Scientist: An isoleucine near the end of the target's chain stands out, with several binder side chains gathered around it. The target is an ACT domain-containing protein from Flavobacteriales, and the binder is an 82-residue minibinder.

Target: MKMKWLISVSQGSIHKVTESLEKKGVKVLDVLEMINVIIVEPDNSLVSEIKAIEGVENVEEERNINI

Starting binder: DNYNILSVNVAPMPSKKKESPFGELVNVKEEDDYYVFTFQTFKNGKRYIFRVEVSKDVSKKEAEELAEKVLRKAIKKLGLDQ

Predicted starting complex, target first:
Amino acid sequence: MKMKWLISVSQGSIHKVTESLEKKGVKVLDVLEMINVIIVEPDNSLVSEIKAIEGVENVEEERNINI
Amino acid sequence: DNYNILSVNVAPMPSKKKESPFGELVNVKEEDDYYVFTFQTFKNGKRYIFRVEVSKDVSKKEAEELAEKVLRKAIKKLGLDQ
Repeated sequence: MKMKWLISVSQGSIHKVTESLEKKGVKVLDVLEMINVIIVEPDNSLVSEIKAIEGVENVEEERNINI
Repeated sequence: DNYNILSVNVAPMPSKKKESPFGELVNVKEEDDYYVFTFQTFKNGKRYIFRVEVSKDVSKKEAEELAEKVLRKAIKKLGLDQ
């Protein structure tokens, strides 16, 4: 299973952050505007740059939950 | 057993948001072989995001019902239903 990263962004910044991610070469998999979350393919070489984008509040990796 | 629950993403909750005992379905995405149901819940001052993948072996409505059942089990396992 490929784990993804969830990027939480500040209110009103999702389109700016999405554009910045794409310009940095981050593969954006989904943009969930209603909840201010962007889902991306992980790239450890870019994590510091992603966290530095204005509007990014949190970057978390998906985790599998065994039920 | 046509499902995976993939994630818990935890972020600070806005101070005035009200906690809920149930996850709210906030997005559905159709991939090639899976539906992905995204749920949001708030507990203990935190936002939890659950993404549940369900195989397209069933209808979208059946997949949503399964995803809701899986979410409730995950919420109980994580102690978020108290």

Colleague: That is the target's Ile65, in a loop beside a surface of strands. All structures and binding effects here are inferred by computation, not observed.

Scientist: The opening round is S7Y+R51I+A74G. Binder Ser7 touches target Glu62 and pairs backbones with Arg63. Binder Arg51 forms a salt bridge with that glutamate and lies against target Leu6 and Ile39, near Lys4. Binder Ala74 grazes target Ile67. Does binding survive intact?

Colleague: No, it is predicted to weaken. Tyr7 keeps the backbone pairing and reaches target Ile65, but Ile51 retains only Leu6. The lost salt bridge is a plausible cause, though the mutations come together.

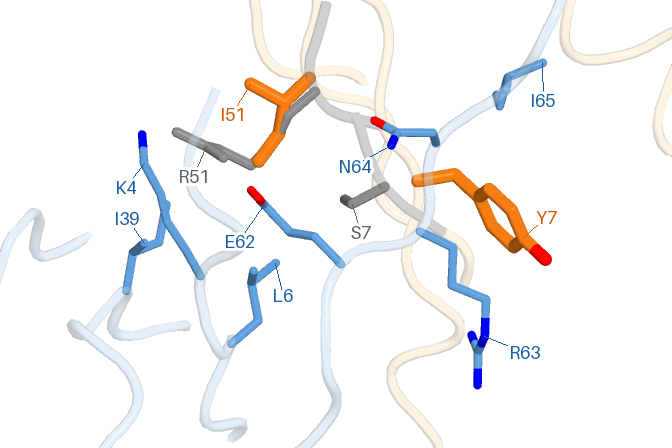
S7Y and R51I near target Leu6, Glu62, Arg63 and Ile65, with old side chains gray, new ones orange and target residues blue. The close-ups each come from a single predicted structure, whose polar contacts are dashed; the text follows the consensus of the predictions, so the two can differ.

Scientist: Next is V8L+N27A+R51K. Besides Arg51, it replaces binder Val8, against target Ile65, and Asn27, against target Leu32. Would binding be unaffected?

Colleague: No, predicted binding drops. Lys51 keeps the salt bridge but loses the nonpolar contacts, while Leu8 leaves Ile65 and Ala27 hardly reaches Leu32. Keeping the charge apparently cannot offset all that lost packing.

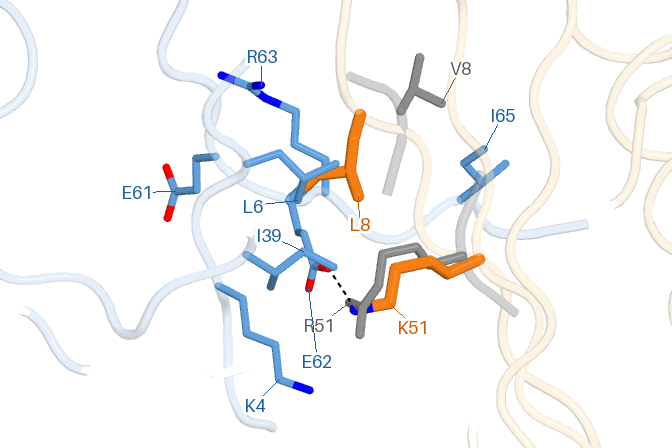
R51K and V8L near target Leu6, Ile39, Glu62 and Ile65.

Scientist: Is complex formation favoured or disfavoured by R51G alone, removing the side chain that spans target Leu6, Ile39 and Glu62?

Colleague: Disfavoured, in the prediction. Gly51 makes no lasting contact. This isolates the arginine, which probably contributes both charge and packing, although glycine may also loosen the binder's strand.

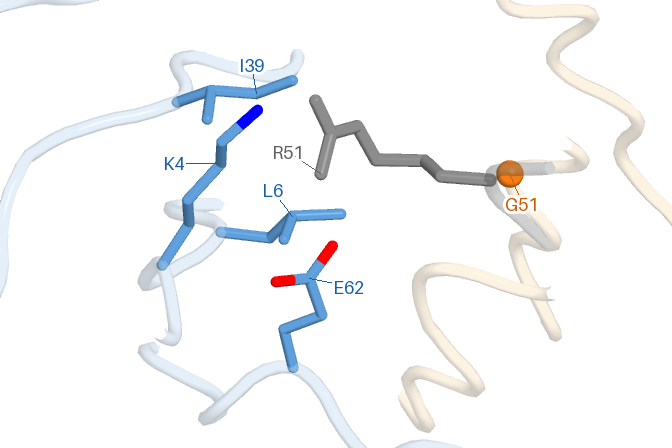
R51G with target Lys4, Leu6, Ile39 and Glu62.

Scientist: Binder Lys29 hydrogen-bonds to the backbone of target Leu29 and rests against Asp30. Does binding survive K29E intact?

Colleague: No, modelled binding weakens. The hydrogen bond disappears and Glu29 puts a negative charge beside the target's aspartate, so repulsion is a likely reason.

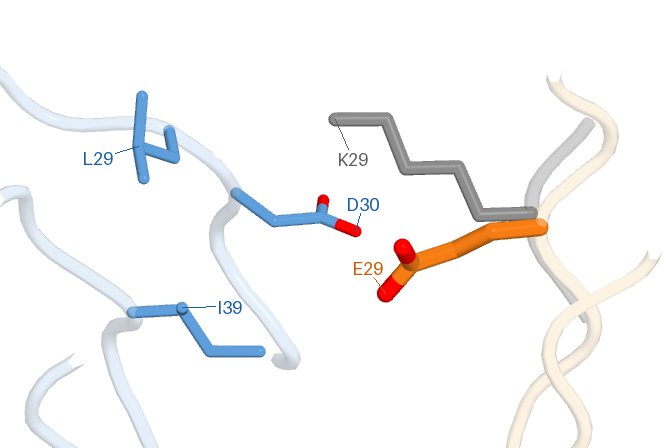
K29E beside target Leu29 and Asp30.

Scientist: Binder Val10 makes a backbone hydrogen bond to target Asn58. Would V10R leave binding unaffected?

Colleague: Yes, essentially, by prediction. Arg10 only brushes target Asn58 and Glu60, forming no salt bridge. The original bond seems to count for little.

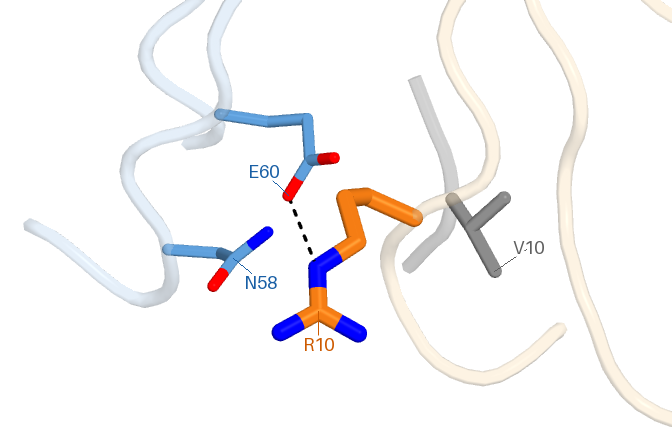
V10R near target Asn58 and Glu60.

Scientist: In S7D+N27F+I49F, the binder's old residues touch target Glu62 and Arg63, Leu32, and Leu6, respectively. Is the complex favoured or disfavoured?

Colleague: Strongly disfavoured, with no reliable binding arrangement predicted. Asp7 might repel target Glu62, or the phenylalanines might crowd the interface, but there are no dependable contacts to judge from.

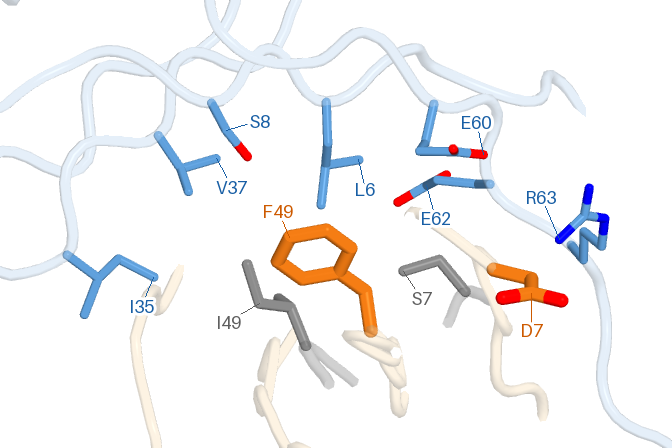
S7D and I49F laid onto the earlier design's pose, near target Leu6, Ile35, Glu62 and Arg63.

Scientist: S7T+N27Q+F50N changes binder Ser7 and Asn27 again, plus Phe50, which leans on target Ile65. Does binding hold?

Colleague: Yes, it is predicted to stay about level. Thr7 keeps the backbone pairing and meets Ile65, Gln27 adds a hydrogen bond to target Asp30, and Asn50 largely releases Ile65. Gains and losses may cancel. The starting design remains the incumbent.

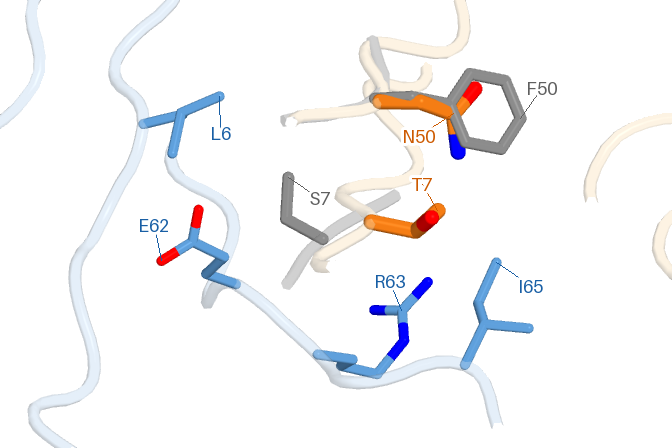
S7T and F50N near target Glu62, Arg63 and Ile65.

Scientist: Binder Thr38, on the third strand, only skims target Leu32. Is it true that T38A would leave binding unaffected?

Colleague: No, predicted binding rises sharply, and this becomes the incumbent. Ala38 still only skims Leu32, but the binder shifts. Its Val8 now hydrogen-bonds through its backbone to target Asn64 and Ile65 and touches Ile67. Binder Arg47 loses its bond to target Ser8, and Arg51 some packing with Glu62. The new strand pairing may supply the gain, though local contacts don't explain why alanine prompts it.

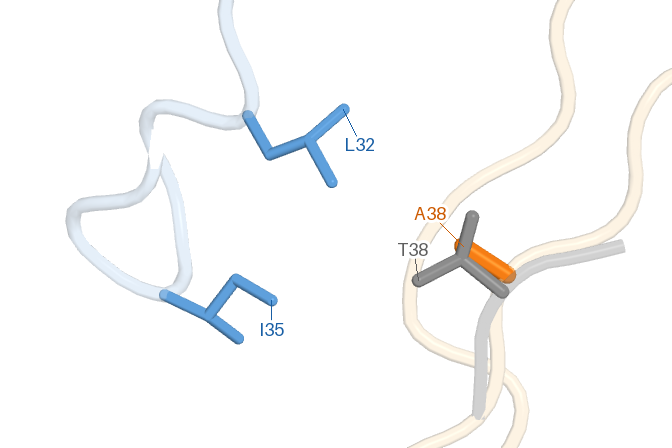
T38A near target Leu32 and Ile35.

Scientist: Now M13F+K29L+T41V+V70A. Binder Met13 covers target Leu6, Ser8 and Glu60, and Lys29 still contacts target Leu29 and Asp30. Binder Thr41 has no steady contact, and Val70 grazes target Ile67. Is formation favoured or disfavoured?

Colleague: Favoured, in the model, and the whole set carries forward. Phe13 extends to target Asn58, binder Leu29 rests on Asp30 without the hydrogen bond, and binder Ala74 and Leu78 settle against target Ile65. A broad ring may suit that strand surface, but no mutation can be credited separately.

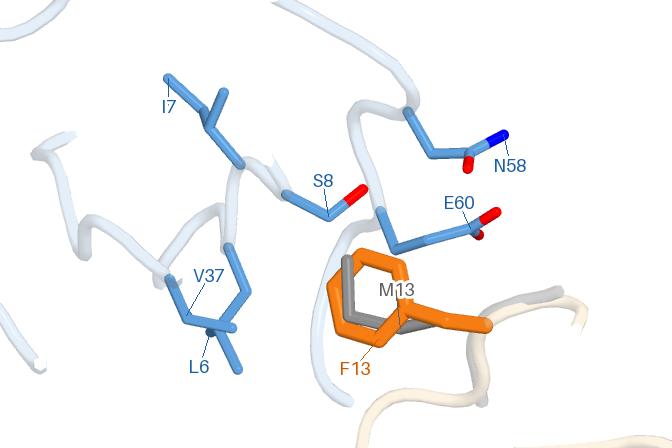
M13F with target Leu6, Ser8, Asn58 and Glu60.

Scientist: What about V8H+P14L+K77S? Binder Val8 holds the target's Asn64, Ile65 and Ile67, Pro14 touches target Asn58, and Lys77 bonds to the backbone of target Asn66. Does binding survive?

Colleague: It is predicted to weaken greatly. The binder shifts again, placing His8 by target Leu6 and Glu60, and binder Val10 loses its backbone pairing with Arg63. Leu14 and Ser77 contribute little contact. Histidine may fit poorly where valine nestled against isoleucines, but the other mutations could share responsibility.

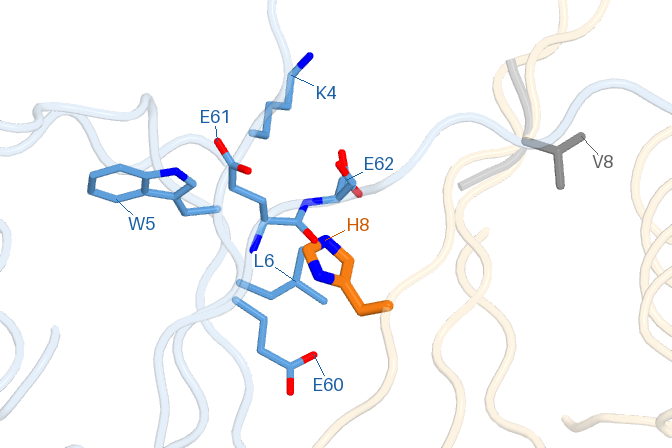
V8H near target Leu6, Glu60 and Glu62, with the old binder laid onto the new pose.

Scientist: Would K77R alone, replacing the lysine bonded to target Asn66, leave binding unaffected?

Colleague: Yes, computed binding is about the same, so the incumbent stays. Arg77 keeps that bond and also touches target Ile65. Either long, positive side chain seems able to serve.

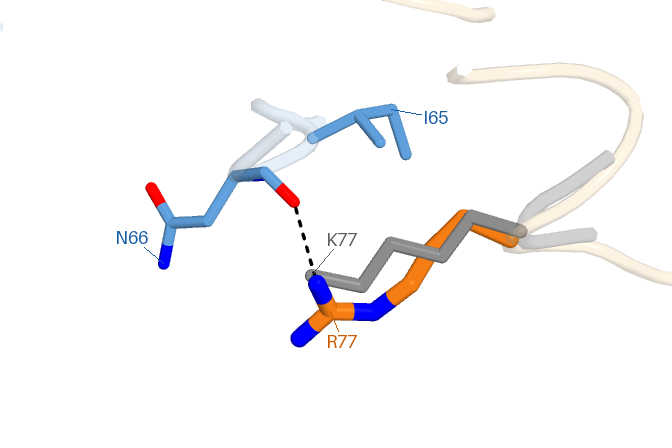
K77R beside target Ile65 and Asn66.

Scientist: F13Y+K77Y+L78Y replaces the binder's ring over target Leu6, its lysine bonded to Asn66 and its leucine against Ile65. Does that favour or disfavour the complex?

Colleague: The prediction heavily disfavours it. Tyr13 loses target Leu6 and Glu60, and Tyr77 trades the hydrogen bond for contact with Ile67. Tyr78 still touches Ile65, but binder Ala74 no longer does. Bulky rings on the helix may disturb the fit around that loop.

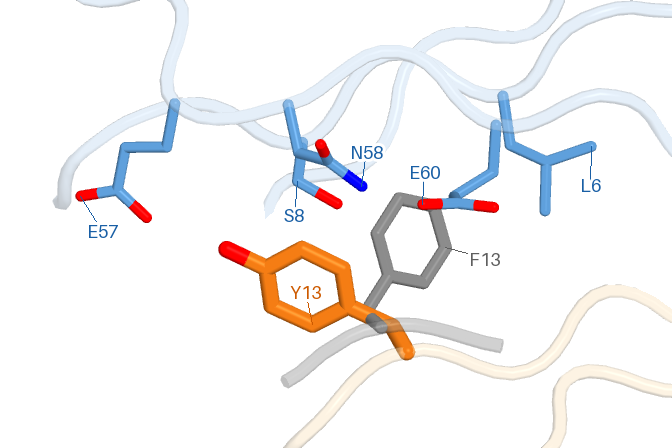
F13Y with target Leu6, Ser8, Asn58 and Glu60.

Scientist: Then P12S+N27H+I49V. Binder Pro12 brushes target Glu60, Asn27 now bonds to target Asp30 while touching Leu32, and Ile49 sits on target Leu6. Does binding come through intact?

Colleague: Yes, and it is predicted to improve, making this the incumbent. His27 keeps its predecessor's contacts and fits more closely against Asp30, while Val49 touches target Ile35 as well as Leu6. Ser12 remains peripheral, and binder Pro14 leaves Asn58. Snugger packing may explain the combined gain.

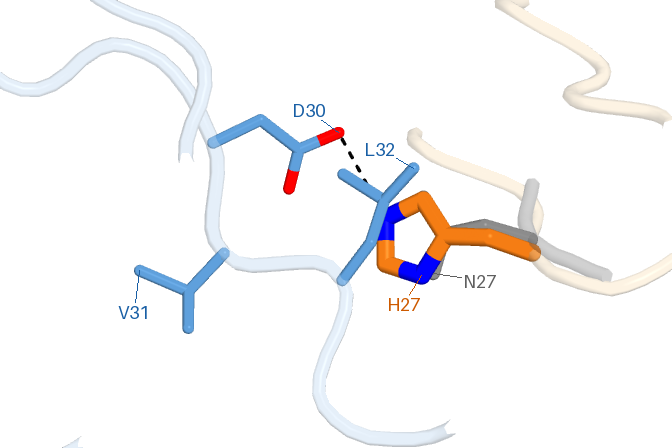
N27H beside target Asp30, Val31 and Leu32.

Scientist: Consider V10L+F13Y+R47K. Binder Val10 pairs with target Arg63 and touches Ile65, Phe13 spans Leu6, Ser8, Asn58 and Glu60 on the target, and Arg47 bonds to target Ile35's backbone. Is binding unaffected?

Colleague: Essentially yes, as modelled, and nothing is adopted. Leu10 and Lys47 preserve the hydrogen bonds, and Tyr13 keeps phenylalanine's contacts. Tyrosine can evidently fit here, which suggests the earlier tyrosine-rich variant suffered from its helix mutations or from the combination.

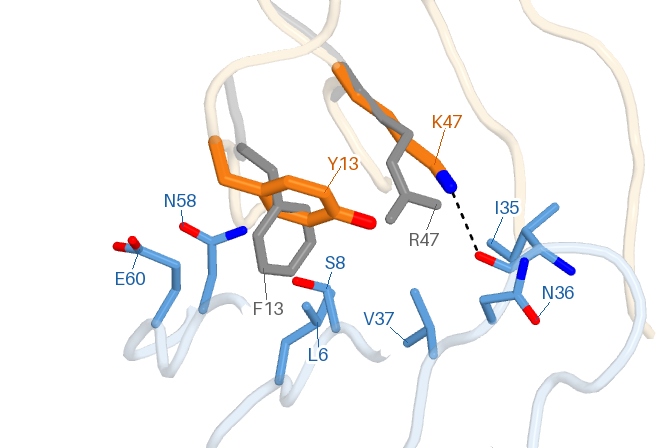
F13Y and R47K near target Leu6, Ser8, Ile35 and Glu60.

Scientist: In L29K+E68R+A70V+L71A, binder Leu29 rests on target Asp30, Ala70 grazes target Ile67, and Glu68 and Leu71 make no steady contact. Is formation favoured or disfavoured?

Colleague: Neither, by prediction, so the incumbent stands. Lys29 regains its bond to the target backbone and forms a salt bridge with Asp30. The mutated helix positions stay marginal, but binder Leu78 loses target Ile65. That may offset the bridge, or the bridge may add little.

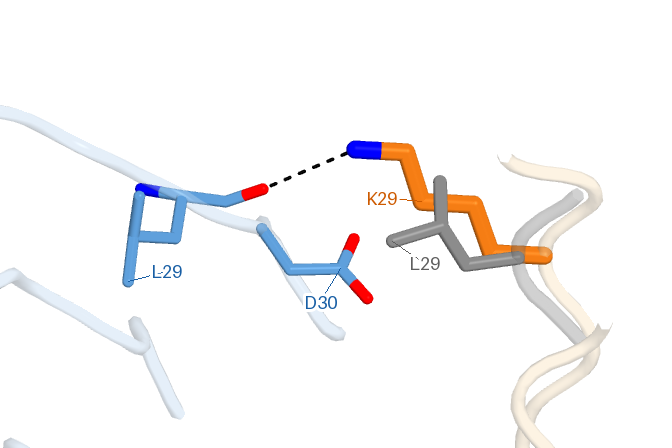
L29K beside target Leu29 and Asp30.

Scientist: Does binding survive A11I+L29N+K73I+K77Q intact? The binder's Ala11 touches target Leu6 and Glu62, its Leu29 touches Asp30, its Lys73 touches Ile67, and its Lys77 bonds to Asn66.

Colleague: No, it is expected to weaken. Ile11 additionally reaches target Glu60 and Glu61, and the other positions keep their partners. The contacts don't explain the drop, though a larger nonpolar group among glutamates or the loss of positive charges might matter.

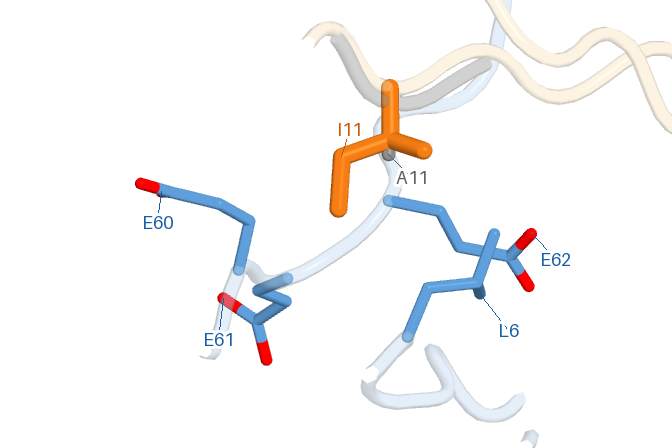
A11I with target Leu6, Glu60, Glu61 and Glu62.

Scientist: Is it true that A11G, removing the binder's methyl group from target Leu6 and Glu62, would leave binding unaffected?

Colleague: Yes, predicted binding hardly changes. Gly11 only brushes Leu6, so the methyl seems dispensable. The incumbent keeps its alanine.

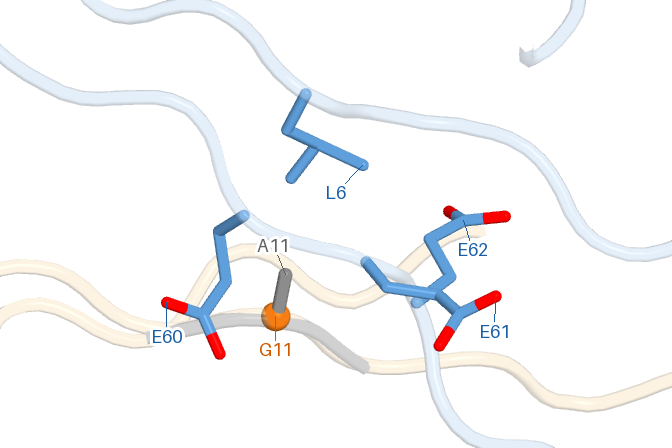
A11G near target Leu6 and Glu62.

Scientist: Which design comes out best overall?

Colleague: The one carrying P12S+M13F+N27H+K29L+T38A+T41V+I49V+V70A. It is predicted to bind far better than the start, with a confidently modelled interface.

Final binder: DNYNILSVNVASFPSKKKESPFGELVHVLEEDDYYVFAFQVFKNGKRYVFRVEVSKDVSKKEAEELAEKALRKAIKKLGLDQ

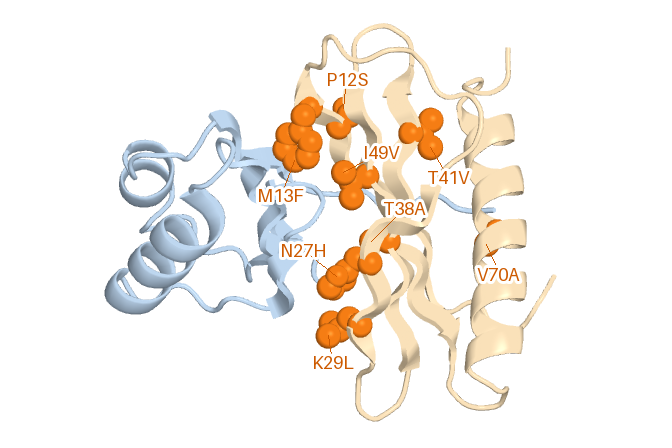
The whole final complex, with the target pale blue, the binder pale orange and side chains that differ from the start as orange spheres.

Scientist: So what does this target want from a binder?

Colleague: The predictions favour a strand that pairs backbones with the target's Arg63 to Ile65, here through binder Val8 and Val10, an arrangement that arrives with the small Ala38. Nonpolar binder residues at 8, 10, 50, 74 and 78 surround target Ile65, while lysine or arginine at 77 reaches the backbone of Asn66.

Across the target's strands, they favour an aromatic ring at binder position 13 and a compact nonpolar residue at 49, both over Leu6, and a small residue at 11. Arginine at binder position 51 supplies packing and a salt bridge to Glu62, with binder Glu53 pairing with target Lys4. Beside target Asp30, histidine fits at binder position 27, and leucine or lysine at 29.

They argue against an acidic residue at 29 and against stripping away Arg51. More tentatively, because these come only in combinations, they discourage histidine at 8, aspartate at 7, phenylalanines at 27 and 49, and tyrosines at 77 and 78.